The target is a bacterial acetyltransferase of the GNAT family. Its binding site combines the edge of a β-strand with a neighbouring helix, and the binder is a nanobody, numbered sequentially along its chain. All structures and binding effects described here are computed, not measured.

Target sequence: MWHACGLTRPWNDPRADLDQARAGATSTVLVARRAGVVVGTVMAGVDGHRGWVYYLGVQPGEQGRGLGSALLRAAEAWLGAHGARKVQLMVRTGNPVSGFYAGHGYAVQDCLVLGRWLEPAAG

Starting nanobody: QVQLQESGGGLVQPGGSLRLSCAASGFTGPIVISSWVRQAPGEGREWVSDIIESTGRTFYADSVKGRFTIARDNVKNTLYLLMDSLKSDDTAVYYCARGTLSREGGIYYLDIHWGQGTQVTVSS

The starting design is the first baseline. Its CDR3 residues Tyr108, Leu110 and Ile112 form backbone hydrogen bonds along target Val29, Val31 and Arg33. On the helix, target Arg73 makes a salt bridge with binder Asp50 and rests against binder Ile33, Ile52 and Phe59.

## Variant 1

In this model, Asp50Ser + Ile107Met + Ile112Thr appears to leave the nanobody worse at binding. In the baseline, CDR2 Asp50 bonds to target Ser69 and Arg73, while the CDR3 isoleucines cover target Val29, Val31 and Leu67. No reliable pose emerges, so lost charge pairing and packing are only possible causes.

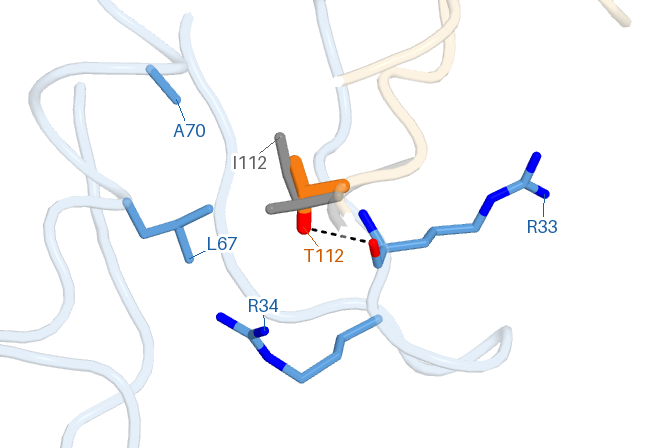
Ile112Thr, with the old side chain gray, the new one orange, and target Arg33, Leu67 and Ala70 blue. Only one of the repeated predictions is pictured each time, with dashes for its possible hydrogen bonds; a bond that most other predictions lack is treated as absent in the text.

## Variant 2

Should Phe59Glu + Ile107Asp + Tyr108Met be adopted, the target is predicted to be held about equally tightly. CDR2 Glu59 gains a salt bridge to target Arg73, and binder Glu104 gains one to target Arg33. In CDR3, Asp107 loses its packing and Met108 drops the backbone bond to target Val29. These effects may cancel, and the baseline stays.

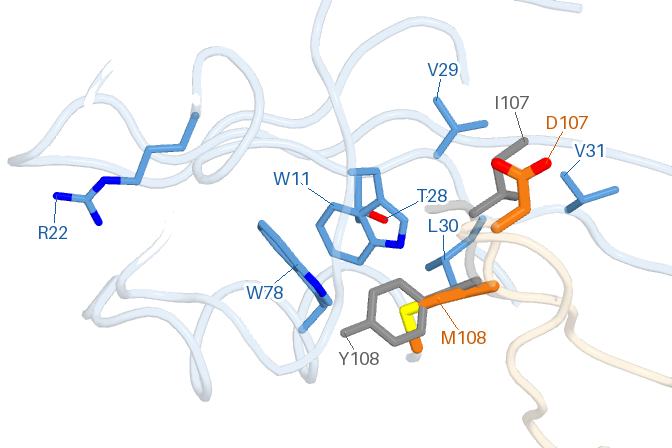
Tyr108Met and Ile107Asp beside target Val29, Leu30, Val31 and Trp78.

## Variant 3

Consider Ile33Glu + Leu101Phe + Asp111Phe, which greatly worsens predicted binding. CDR1 Ile33 normally lies against target Arg73; in CDR3, Leu101 grazes target Leu30 and Asp111 pairs with target Arg33. Phenylalanine cannot keep that salt bridge, but the variant's placement is too uncertain to assign blame.

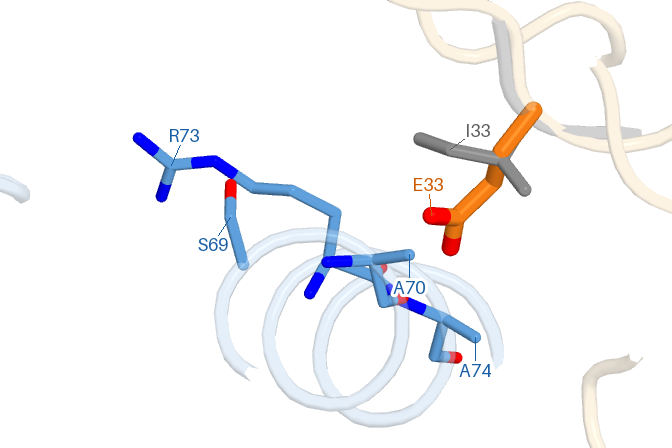
Ile33Glu overlaid on the baseline pose, near target Ala70, Arg73 and Ala74.

## Variant 4

Ile33Val + Gly99Tyr + Tyr108Asn probably improves binding, according to the model. CDR1 Val33 keeps touching target Arg73 and adds target Ala70 and Ala74. In CDR3, Tyr99 reaches target Ala70 where glycine had no stable contact. Asn108 gives up target Trp78 but hydrogen-bonds to target Thr28 and preserves the backbone pairing. Better coverage of the helix's small alanines may contribute. All three changes enter the baseline.

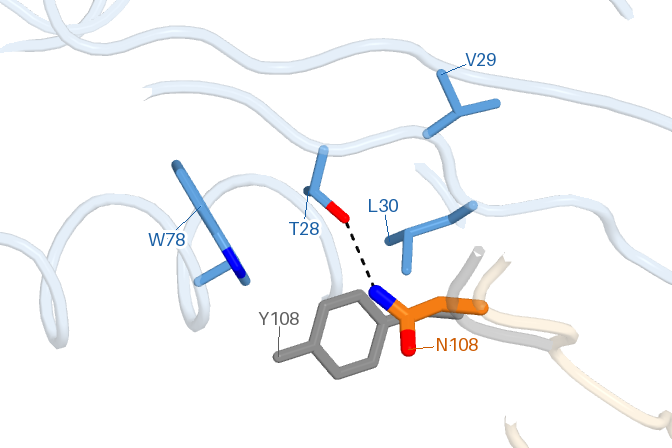
Tyr108Asn among target Thr28, Val29, Leu30 and Trp78.

## Variant 5

In this model, Asp50Ser + Ser102Gly + Asn108Arg appears to make binding much worse. Ser50 loses the salt bridge to target Arg73, and CDR3 Gly102 loses serine's hydrogen bond to target Arg33. Arg108 still bonds to target Thr28 but no longer to target Val29. Together, these polar losses plausibly explain the drop.

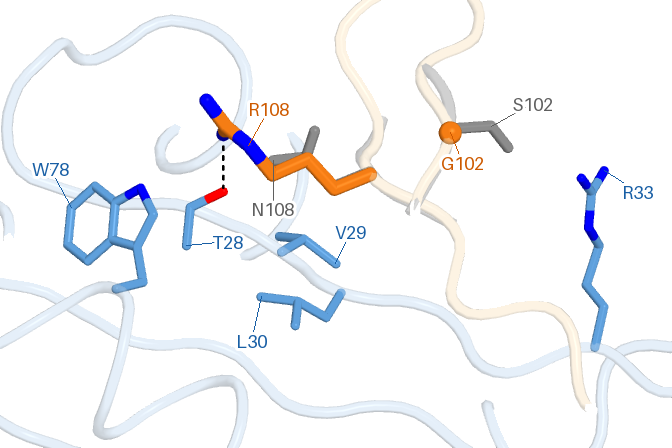
Asn108Arg and Ser102Gly with target Thr28, Val29 and Arg33.

## Variant 6

With Asn108Pro + Leu110Lys + Ile112Thr, the target is expected to be held far more weakly. All three original CDR3 residues pair with the target strand. No dependable pose results, but proline lacks a backbone hydrogen-bond donor and lysine brings charge to a nonpolar patch, so either could disturb the pairing.

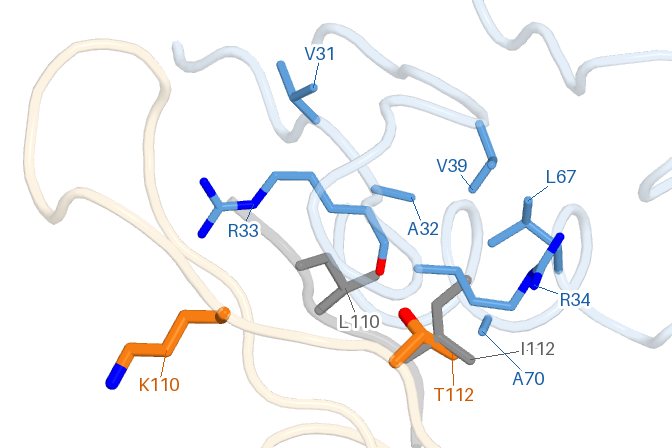
Leu110Lys and Ile112Thr overlaid on the baseline pose, near target Ala32, Arg33 and Leu67.

## Variant 7

Consider Asp50Lys + Tyr109His + Leu110Ile, which sharply worsens modelled binding. Lysine replaces the acidic partner of target Arg73 and could repel it. The CDR3 changes alter side chains lying on target Val31, Ala32 and Arg33. Without a trustworthy pose, the new contacts are unknown.

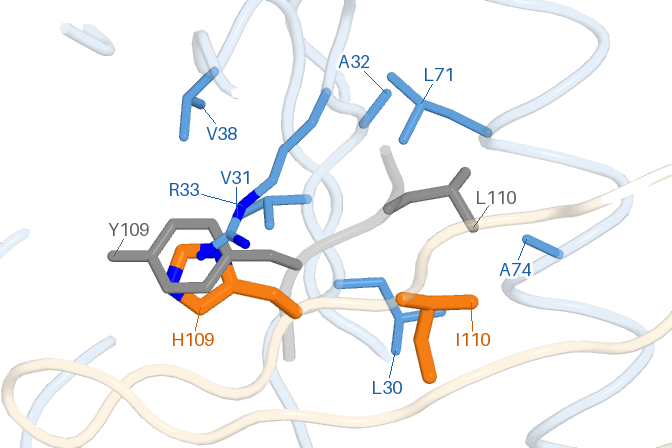
Leu110Ile and Tyr109His near target Val31, Ala32, Arg33 and Leu71.

## Variant 8

Leu110Lys alone is predicted to impair binding severely. Leu110 sits between strand and helix, against target Ala32, Leu71 and Ala74, whereas the lysine variant finds no convincing pose. The likely reason is the cost of burying a charge among nonpolar side chains.

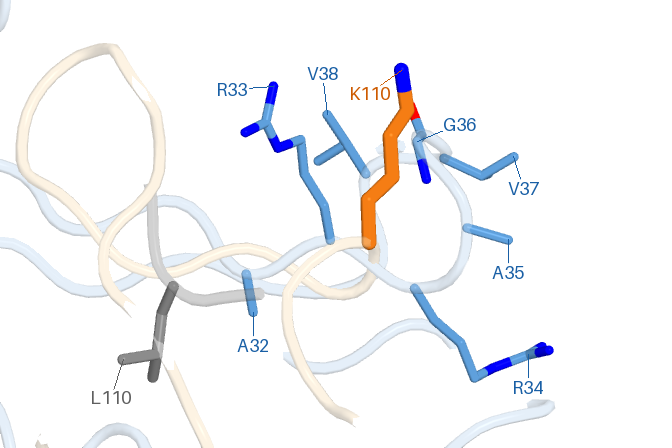
Leu110Lys overlaid on the baseline pose, with target Ala32, Arg33 and Arg34.

## Variant 9

In this model, Ile112Trp appears to leave the nanobody worse at binding. Tryptophan keeps the backbone bond to target Arg33 and the contact with target Leu67, and extends to target Arg34, Glu62 and Arg65. These wider contacts do not explain the decline, though the bulky ring may fit awkwardly among charged neighbours.

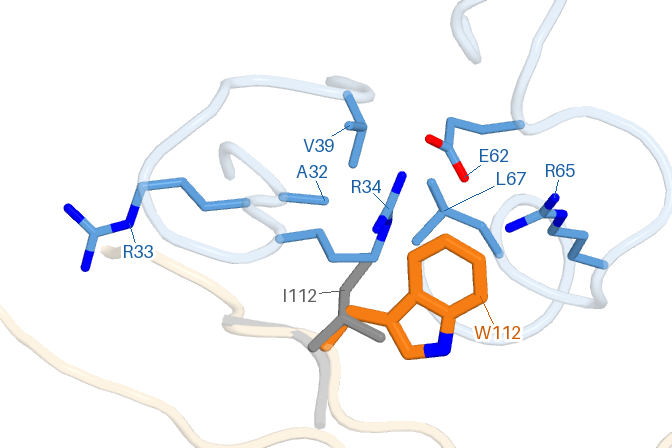
Ile112Trp among target Arg33, Arg34, Glu62, Arg65 and Leu67.

## Variant 10

Should Val33Tyr + Glu104Asp + Leu110Val be adopted, the predicted hold on the target weakens. Tyr33 loses target Ala74, and the shorter Asp104 in CDR3 loses the salt bridge to target Arg33. Val110 keeps its backbone bonds but touches target Leu30 instead of target Ala32, Leu71 and Ala74, suggesting it is too short to fill leucine's place.

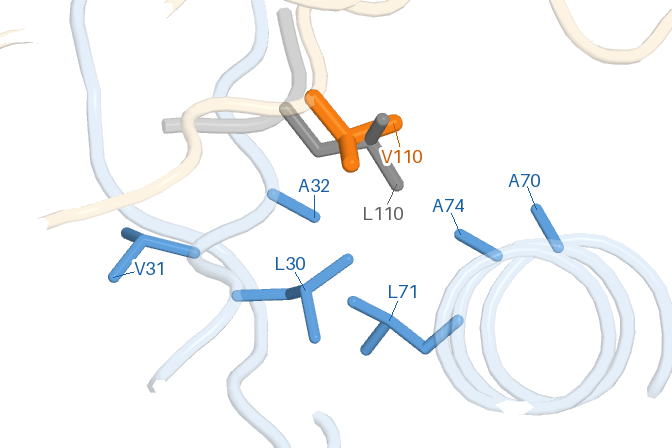
Leu110Val with target Leu30, Ala32, Leu71 and Ala74.

## Variant 11

Consider Val33Lys + Ile52Leu + Ile107Phe, which makes computed binding far worse. In the baseline, Val33 and CDR2 Ile52 both touch target Arg73, and Ile107 rests on target Val31. Lys33 might repel that arginine, but no credible pose is available to check.

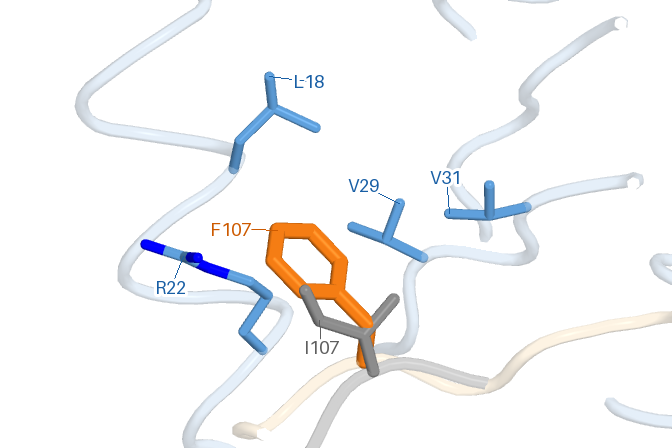
Ile107Phe near target Leu18, Arg22, Val29 and Val31.

## Variant 12

Thr100Ile probably improves binding, by the model's estimate. Neither residue at this CDR3 position touches the target steadily, so the effect seems indirect, perhaps through loop shape. Binder Tyr99 gains target Leu67, binder Leu110 trades target Leu71 for Leu30, and binder Trp47 replaces the positively charged Arg45 against target Arg65. Ile100 joins the baseline.

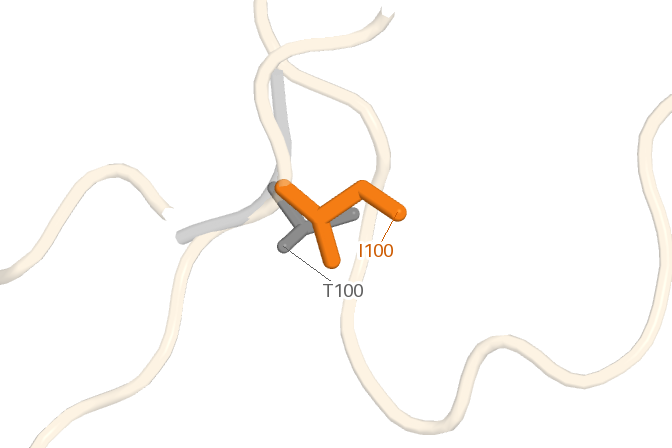
Thr100Ile, with the old binder overlaid on the new pose and no target residue close enough to draw.

## Variant 13

In this model, Pro30Ala + Asp50Asn + Tyr109Ile appears to weaken binding. CDR1 position 30 stays off the target, and Ile109 keeps tyrosine's partners. Asn50 still touches target Arg73 but loses both that salt bridge and the hydrogen bond to target Ser69, making it the likeliest cause.

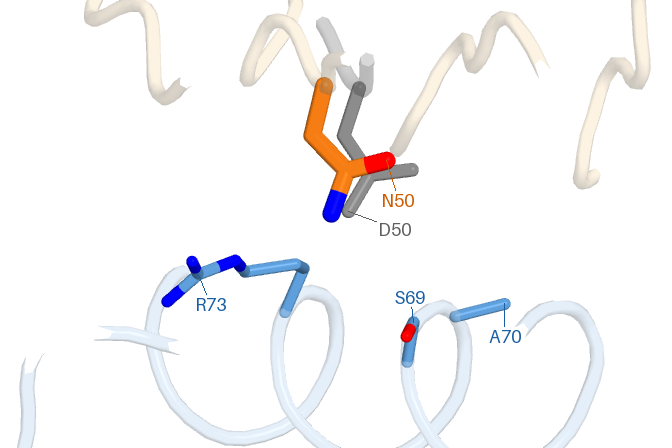
Asp50Asn beside target Ser69, Ala70 and Arg73.

## Variant 14

With Val33Tyr + Ile100Ser + Asn108His, the target is predicted to be held much more weakly. The pose moves, and Tyr33 exchanges target Ala74 for Ser69. His108 keeps the bond to target Thr28 and adds backbone pairing with target Val29, while Ser100 remains out of contact. The contacts explain little; removing the helpful Ile100 may matter.

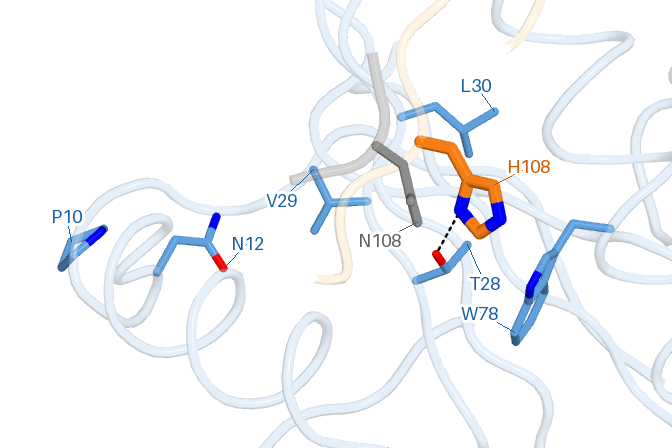
Asn108His near target Thr28, Val29, Leu30 and Trp78.

## Variant 15

Consider Val32Ala + Ser34Ala + Ile52Arg, which improves predicted binding. In CDR1, Ala32 loses valine's contact with target Ala74, position 34 stays clear, and Val33 leaves the helix. Ile52 only brushed target Ala77, whereas Arg52 rests on it despite the like charge of target Arg73 nearby. The nanobody shifts, letting framework Arg45 form a backbone bond with target Gly64 and framework Trp47 reach target Arg73. This reseating may account for the gain, and all three changes are carried forward.

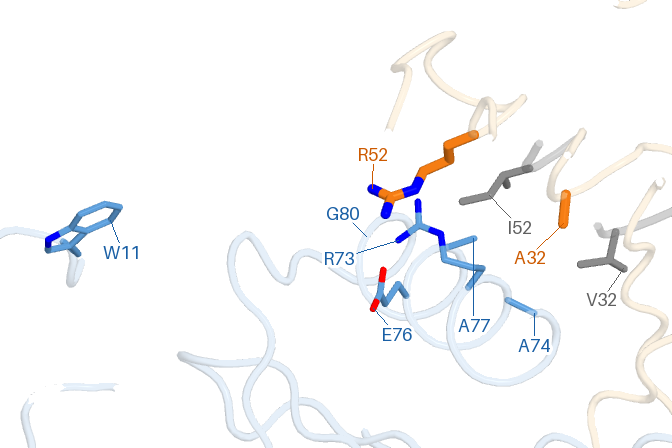
Ile52Arg and Val32Ala with target Arg73, Ala74, Glu76 and Ala77.

## Variant 16

Gly29Phe + Glu53Trp + Ser102Thr probably makes no real difference to modelled binding. These positions, one in each CDR, have no lasting target contact before or after, although binder Leu101 gains target Ala74. The baseline is unchanged.

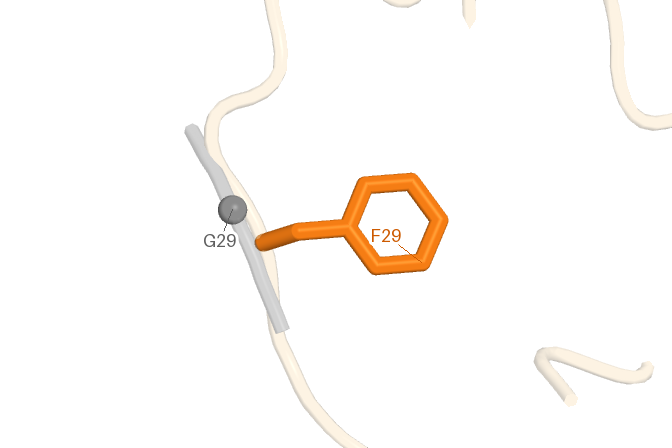
Gly29Phe, with no target residue close enough to draw.

## Final design and what the target favors

The best design is variant 15, predicted to bind far better than the start. It carries Val32Ala + Ile33Val + Ser34Ala + Ile52Arg + Gly99Tyr + Thr100Ile + Tyr108Asn, and its interface is modelled with confidence.

Final sequence: QVQLQESGGGLVQPGGSLRLSCAASGFTGPIAVASWVRQAPGEGREWVSDIRESTGRTFYADSVKGRFTIARDNVKNTLYLLMDSLKSDDTAVYYCARYILSREGGINYLDIHWGQGTQVTVSS

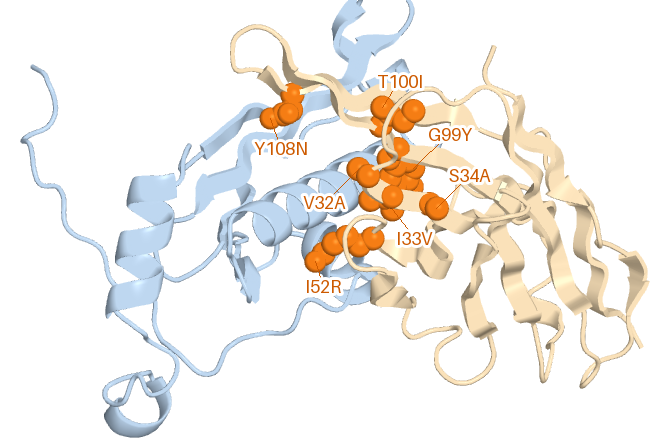
The final complex, with the target pale blue, the binder pale orange and changed side chains as orange spheres.

The predictions favor a CDR3 whose backbone pairs with target Val29 and Val31. Within that loop, Asn108 offers a small polar partner for target Thr28, Ile107 and Tyr109 cover target Val31, and Tyr99 and Ile112 cover target Ala70. Binder position 110 suits leucine, nonpolar and long enough to reach between strand and helix. Ile100 helps without direct contact.

On the helix, they favor an acidic residue at binder position 50 to pair with target Arg73, with aromatic Trp47 and Phe59 alongside. Every variant replacing Asp50 fares worse, though none changes it alone. Binder Arg52 is supported only together with Ala32 and Ala34.

The clearest things to avoid in the binder are lysine at 110 and tryptophan at 112. Combined changes also argue, less firmly, against charge or bulk at 33 and against arginine, histidine or proline at 108.